Researcher: The target is an OmpA family protein from Betaproteobacteria, possibly just one domain of it. The binder is an 84-residue miniprotein, sitting where an exposed target strand runs beside helices.

Target sequence: MTPGDEIRGVASASPSPSNDLADKVKGLNLEVVIAVGHTDSVGSDAYNEKLSVKRSEAVKAYLADKGIDASKIYTEGKGEKQPVADNKSADGRAQNRRVEIEVVGTRAK

Starting binder: EEFREIIIEIIIKILLKLAEKSDDDDDLSDTTATLSDPDDNGNYEVVFRRKGGKSVYARFRGGDPAEAEAALLAAAEELEEEED

A model of the two together, with the target as the first chain:
Amino acid sequence: MTPGDEIRGVASASPSPSNDLADKVKGLNLEVVIAVGHTDSVGSDAYNEKLSVKRSEAVKAYLADKGIDASKIYTEGKGEKQPVADNKSADGRAQNRRVEIEVVGTRAK
Amino acid sequence: EEFREIIIEIIIKILLKLAEKSDDDDDLSDTTATLSDPDDNGNYEVVFRRKGGKSVYARFRGGDPAEAEAALLAAAEELEEEED
């Protein structure tokens, strides 16, 4: 088994036309997009909560600009409360500084 | 900033595609994508996680949208194969 064949796989690149996203949403019964922002443990809880909200709101602003109905985009900031990696290492802190995105939808046709 | 926006758009398209293909089981509609800040070397990581299932990772350097798109699409393809 060669790890390069499965991990570094060469996939067909596709252009990402901006209007295509709105058209794809019409073909799906899109219920909600959820963006949840997170931070590392550096700084106060209040500061990190505001920062985490700003992360998720940036995602919402971009998606709304691309034509997704803003009323279906929900944002939340969890601050530093839900780490996924060690806050004592630089790599762990980078992993904790993240945004989680979920799309919920069903086929309309 | 432009790089992050391109990555987010690719992630959303993948999530929508995965939701579209999940036509006979609700468990597959709950795929989550996580985009982390780059590490000290400028490497990004995106994790696709299916509820109750496996996580698949895409790693790429910042500033190369074509490399990032290839890595993300490969991860999505791997996630689809685990479904079978």
């Amino acid at each position: 088994m060669t790890p390069g064949d499965e991990i570094r796989g060469v996939a067909s690149a596709s252009p990402s036309p901006s209007n295509d996203l709105a058209d794809k949403v019409k073909g799906l019964n899109l219920e909600v997009v959820i963006a949840v922002g997170h931070t590392d443990s550096v700084g106060s809880d209040a500061y990190n909560e505001k920062l985490s909200v700003k992360r998720s709101e940036a995602v919402k602003a971009y998606l709304a600009d691309k034509g997704i109905d803003a009323s279906k985009i929900y944002t939340e900031g969890k601050g530093e409360k839900q780490p996924v990696a060690d806050n004592k290492s630089a790599d762990g802190r980078a992993q904790n500084r993240r945004v989680e995105i979920e799309v919920v939808g069903t086929r309309a046709k | 900033e432009e790089f992050r926006e391109i990555i987010i758009e690719i992630i959303i398209k993948i999530l929508l595609k995965l939701a579209e293909k999940s036509d006979d089981d609700d468990d597959l509609s709950d795929t989550t994508a996580t985009l982390s800040d780059p590490d000290d070397n400028g490497n990004y990581e995106v994790v696709f996680r299916r509820k109750g299932g496996k996580s698949v990772y895409a790693r790429f350097r910042g500033g190369d949208p074509a490399e990032a798109e290839a890595a993300l699409l490969a991860a999505a393809e791997e996630l689809e194969e685990e479904e079978d």

How do they fit together?

Modeller: Every structure and outcome here is a computational prediction, not a measurement. The binder's first strand pairs with the target's, with backbone hydrogen bonds from A33 to target I101 and L35 to target V99. Its first helix lays I8, I12, L15 and L16 against a hydrophobic surface that includes target L21, L28, V59, L63, I101 and V103. In a binder loop, D37 forms salt bridges with target R55 and R97. This design is our initial baseline, and only a mutant that ranks higher replaces it.

Researcher: What does S29Q do, in the binder's first strand?

Modeller: It ranks about level with the baseline. Serine only grazes target E102 and V103, while the longer glutamine rests against V104. That contact apparently adds little, so S29 stays.

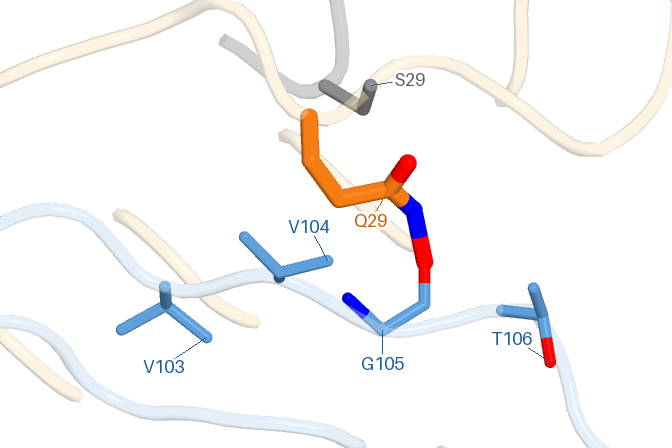
S29Q near target V103, V104 and G105, with the old side chain gray, the new one orange and target residues blue. The close-ups each come from a single predicted structure, whose polar contacts are dashed; the text follows the consensus of the predictions, so the two can differ.

Researcher: And A74V, in the second helix?

Modeller: Predicted affinity is essentially unchanged. Neither alanine nor valine makes lasting contact with the target, so the extra bulk has nothing there to act on.

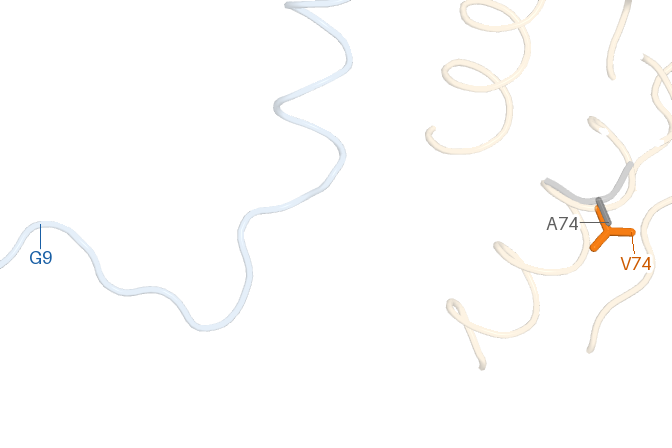
A74V, shown with target G9.

Researcher: What about E20K, D30G, L35V and E45K together?

Modeller: The mutant ties in silico and is set aside. In the first helix, E20 leans on target L28, whereas lysine only brushes L28 and R107. In the strands, G30 gains a faint contact with target E102, K45 loses one with Q95, and V35 keeps the backbone bond to V99. Binder I8 also reaches target I101. Small gains and losses may cancel.

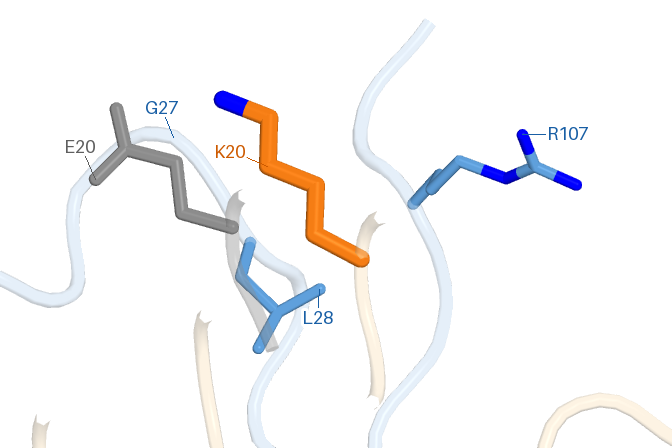
E20K beside target G27, L28 and R107.

Researcher: How does I12M fare, in the first helix?

Modeller: It outperforms the baseline in silico and takes its place. Isoleucine touches target L21 and L63. Methionine keeps both and extends to V33 and V103, while binder I8 gains contact with target Y62. An unbranched, flexible side chain probably fills the hydrophobic space between the target's helices and strands more fully.

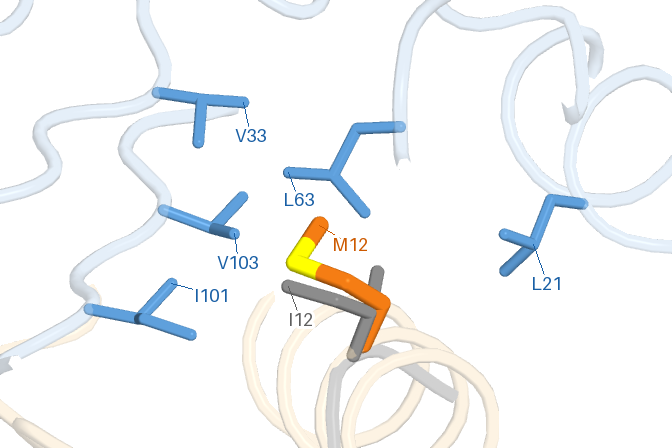
I12M among target L21, V33, L63, I101 and V103.

Researcher: And L15Y, a turn along that helix?

Modeller: Predicted affinity falls, so leucine stays. Leucine lies against target I101 and V103. Tyrosine keeps V103 but trades the I101 packing for a hydrogen bond to that residue's backbone. Elsewhere, binder I8 and L16 gain contacts and E9 loses target L21. A rigid ring with a polar tip may suit this nonpolar spot less well than an aliphatic chain.

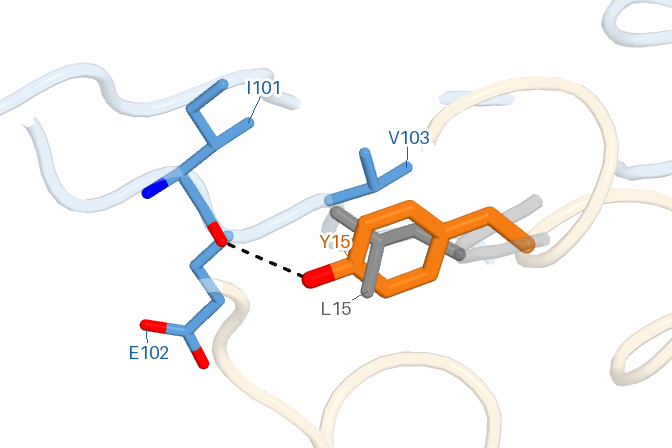
L15Y next to target I101, E102 and V103.

Researcher: What happens with S36P, at the end of the first strand?

Modeller: The ranking barely moves, and the baseline stands. Proline still touches target Q95 but cannot make serine's hydrogen bond to its backbone, while binder L16 picks up target V103. The lost bond seems dispensable.

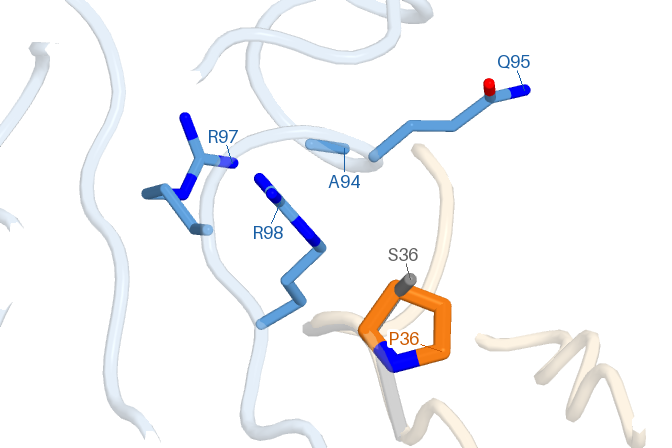
S36P with target A94, Q95, R97 and R98.

Researcher: Take A19P, A33K, T34D and D37L as a set.

Modeller: That mutant ranks far lower, with no reliable placement on the target. In the baseline, A19 touches target L28, A33 pairs with I101, T34 lies against R98 and E100, and D37 bridges to R55 and R97. Proline could distort the helix, aspartate could repel E100, and leucine cannot form salt bridges. The blame cannot be assigned to any one mutation.

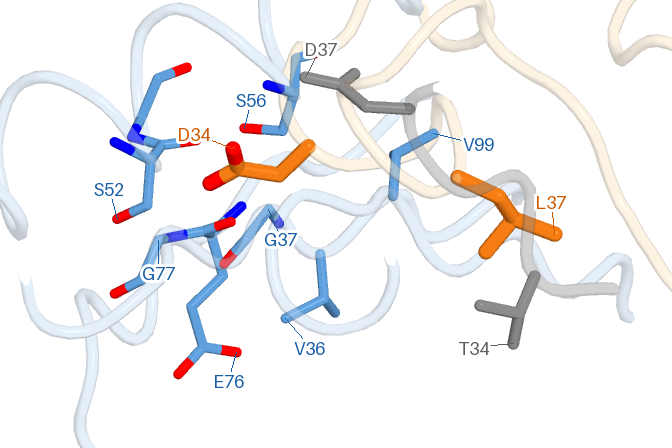
D37L and T34D superimposed on the baseline's pose, with target residues including V36, S52, V53 and V99.

Researcher: What of E9K, M12H, T34Y and D40N?

Modeller: These are expected to reduce affinity sharply, and the model cannot settle on a complex. In the baseline, E9 touches target L21, T34 meets R98 and E100, and the loop's D40 sits near the like-charged D91. A polar histidine in methionine's hydrophobic pocket is a plausible cause, though it is not tested alone.

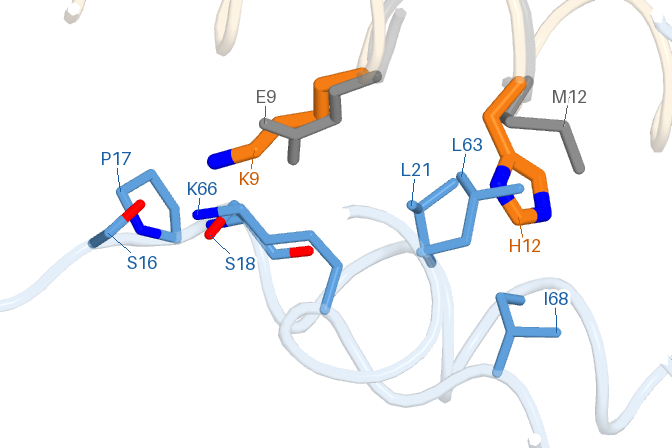
M12H and E9K overlaid on the baseline's pose, near target L21, L63, K66 and I68.

Researcher: And E5L, A33T, D37N and D39P?

Modeller: The mutant underperforms by a wide margin in silico. L5 still touches target Y62, and T33 still pairs with I101. N37 keeps backbone bonding with target R97 but gives up the salt bridges, while P39 exchanges an unfavorable approach to D91 for contact with A94 and R97. Binder K13 gains a salt bridge to target D20, but I8 loses Y62 and L15 loses I101. These mixed changes do not clearly explain so large a drop.

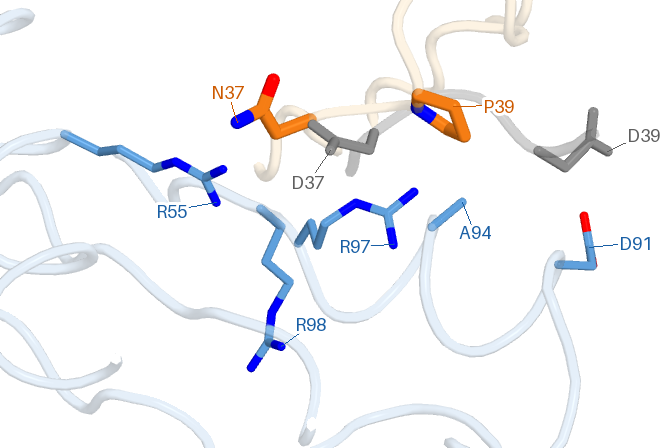
D37N and D39P with target R55, D91, A94 and R97.

Researcher: How about R4S, D23I, D26F and L35K?

Modeller: Predicted affinity falls steeply, and no trustworthy binding mode emerges. Replacing R4 removes a positive charge near target R55, and D26 has no stable contact to lose. However, D23I removes a loop salt bridge to target R107, and L35K puts a charge where the strand pairs with the hydrophobic V99. Either could contribute.

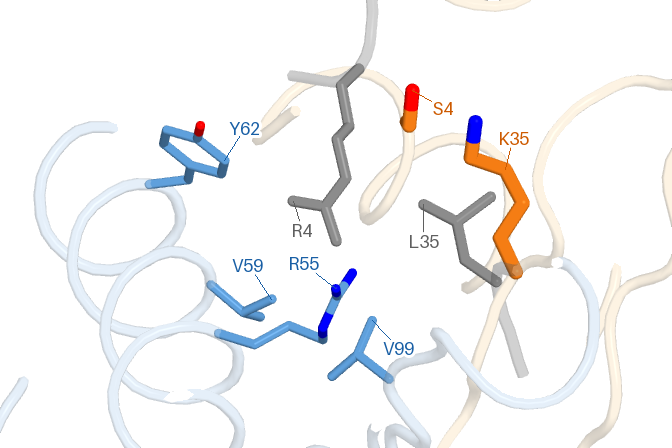
L35K and R4S placed on the baseline's pose, with target R55, V59, Y62 and V99.

Researcher: What does I8R do, in the first helix?

Modeller: It ranks much lower, leaving the binder's position uncertain. Isoleucine nestles against target V59 and Y62. Arginine would bring a long, charged group into that nonpolar contact, and the cost of burying it is the likely problem.

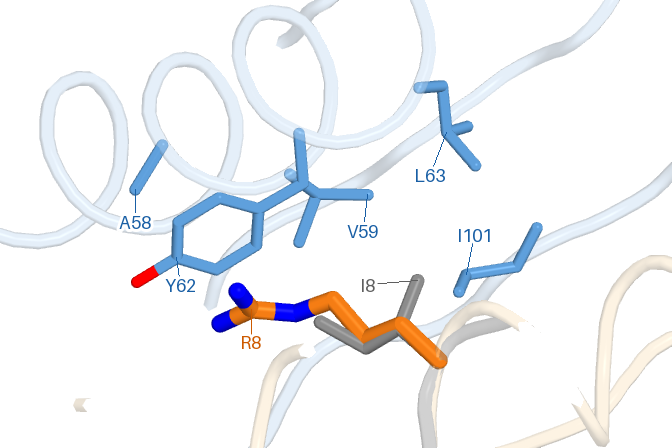
I8R superimposed on the baseline's pose, among target V59, Y62, L63 and I101.

Researcher: And E5Q, a turn earlier?

Modeller: It performs much like the baseline in silico and is not kept. Both residues lie against target Y62, and glutamine adds a hydrogen bond involving the backbone. Binder D39 also no longer sits close to target D91. The charge at position 5 appears unimportant.

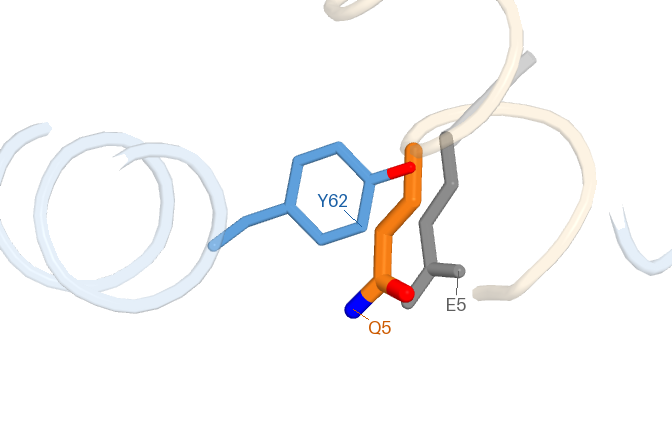
E5Q beside target Y62.

Researcher: What about A70R, in the second helix?

Modeller: No real change in affinity is expected, so alanine stays. Neither residue engages the target, and a new contact between binder L16 and target V103 makes no evident difference.

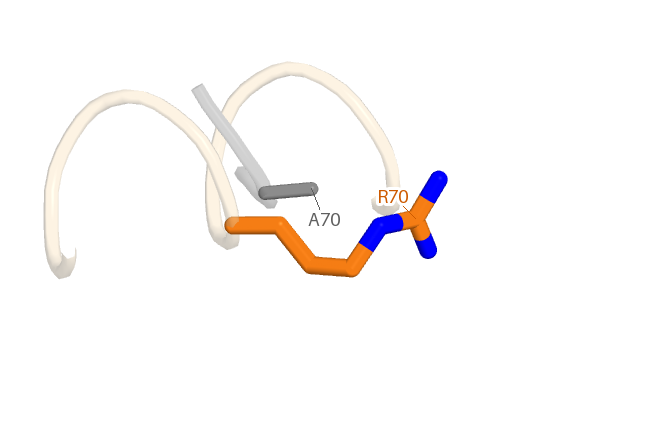
A70R, with no target residue close enough to be drawn.

Researcher: How does D37Y fare, in the loop after the first strand?

Modeller: It underperforms in silico and is dropped. Tyrosine keeps the backbone bond to target R97 and lies against R55, R97 and R98, but the salt bridges go. Binder S22 gains a bond to target R107, while E9 loses L21 and M12 loses V33. The lost charge may matter, or the bulky ring may nudge the binder out of place.

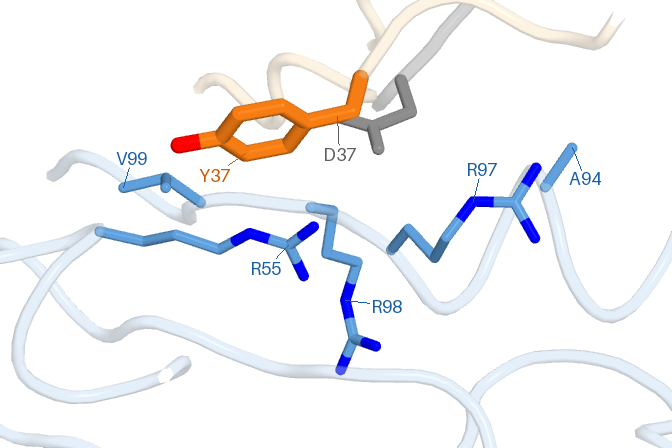
D37Y among target R55, A94, R97 and R98.

Researcher: And A19I, D25P, D37S and Y57R together?

Modeller: This set is expected to enhance affinity and becomes the baseline. At the end of the first helix, alanine touches only target L28, whereas isoleucine also reaches G105 and T106. In the following loop, P25 rests against target R107 and K109, where aspartate has no lasting contact. Nearby, binder S22 and D23 hydrogen-bond to target R107, and binder L28 meets target V104.

S37 gives up the salt bridges but hydrogen-bonds to the backbone of target A94 and R97, so that charge is not essential in this combination. Position 57, in the third strand, stays clear of the target. Binder M12 loses target V33 and L15 loses I101. The longer interface may outweigh these losses, but no single mutation can take the credit.

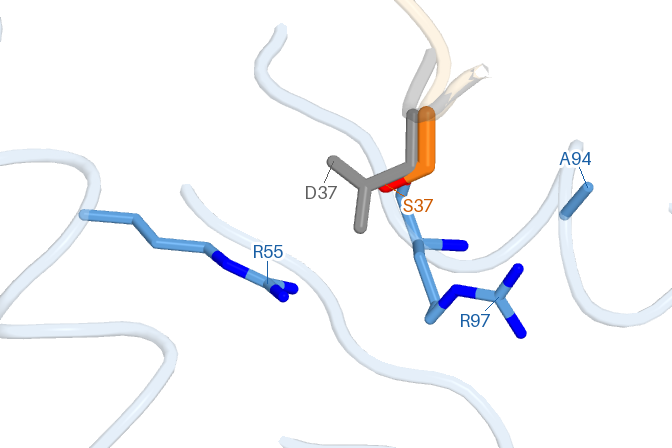
D37S with target R55, A94 and R97.

Researcher: What happens with L35P, in the first strand?

Modeller: Predicted affinity drops drastically, and there is no dependable model of the complex. Leucine's backbone hydrogen-bonds to target V99. Proline lacks an amide hydrogen and fits strands poorly, so it probably breaks the pairing that valine preserves in the earlier mutant.

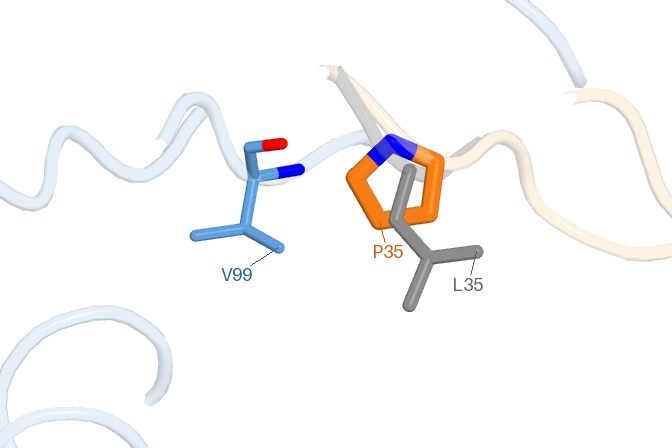
L35P overlaid on the baseline's pose, beside target V99.

Researcher: And L15M, in the first helix?

Modeller: It ranks higher and is carried forward. In this baseline, leucine touches only target V103, while methionine spans both I101 and V103. Binder I8 also gains target I101, and T32 gains E102. Methionine seems to offer the reach this spot needs without tyrosine's rigid bulk and polar tip.

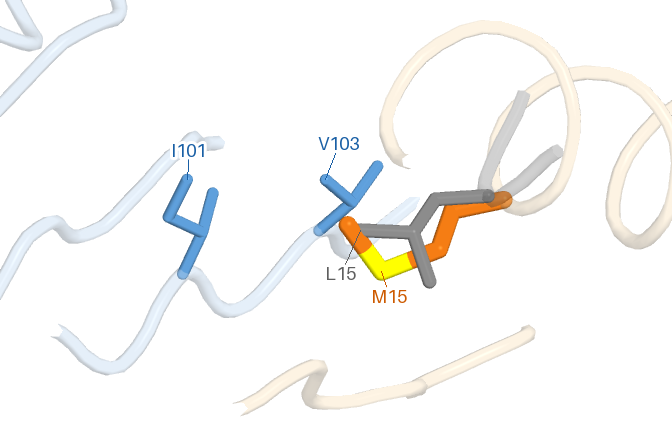
L15M against target I101 and V103.

Researcher: What about M12A, I19K, P25D and T31V?

Modeller: The mutant badly underperforms in silico, with no credible docked arrangement. Alanine is too short to replace methionine against target L21, L63 and V103. Lysine puts a charge where I19 meets target L28, G105 and T106, and aspartate removes the proline that touches R107 and K109. T31 pairs with target V103 through its backbone, which valine could in principle do too. Lost hydrophobic packing is a likely cause, though the effects cannot be separated.

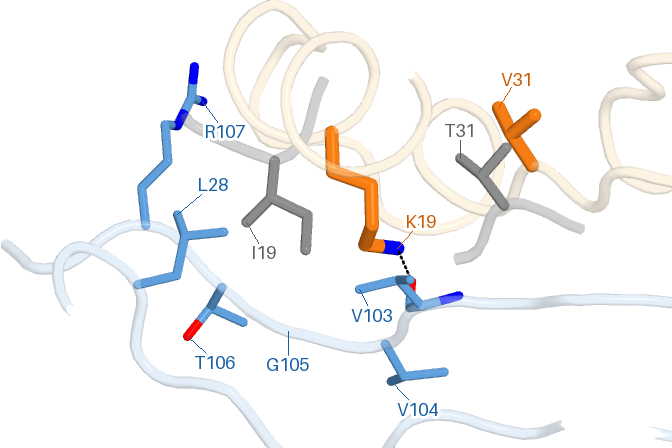
I19K and T31V placed on the baseline's pose, with target L28, V103, G105 and T106.

Researcher: Which design comes out best overall?

Modeller: The one carrying I12M, L15M, A19I, D25P, D37S and Y57R. It ranks far above the start, and its interface is predicted with confidence.

Final binder: EEFREIIIEIIMKIMLKLIEKSDDPDDLSDTTATLSSPDDNGNYEVVFRRKGGKSVRARFRGGDPAEAEAALLAAAEELEEEED

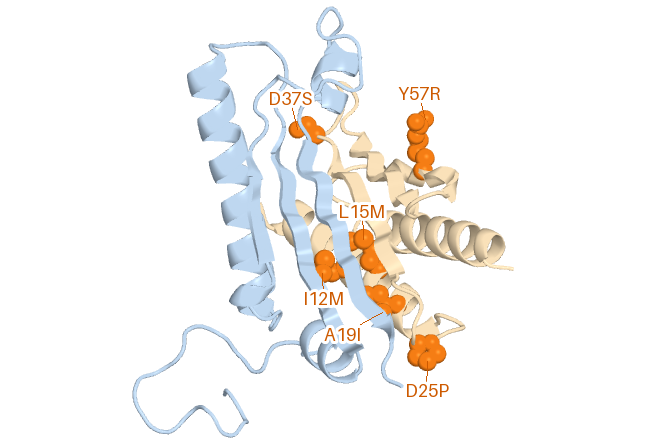
The final complex, with the target pale blue, the binder pale orange and side chains that differ from the start as orange spheres.

Researcher: So what does this target want from a binder?

Modeller: The predictions favor a paired strand beside a hydrophobic helix face. Binder positions 29, 31, 33 and 35 bond through their backbones to target G105, V103, I101 and V99. On the helix, they favor isoleucine at 8 against target Y62 and I101, and flexible methionines at 12 and 15 covering L21, L63, I101 and V103, with L16 reaching target L28. At the ends of the interface, they favor a nonpolar I19, P25 by the target's tail and a small, hydrogen-bonding S37, though these are supported only as a group.

Changes at 5, 29, 36, 70 and 74 make little predicted difference. The predictions argue against arginine at 8, tyrosine at 15 or 37, and proline at 35. Less directly, they also discourage a tiny or polar residue at 12 and lysine at 19 or 35.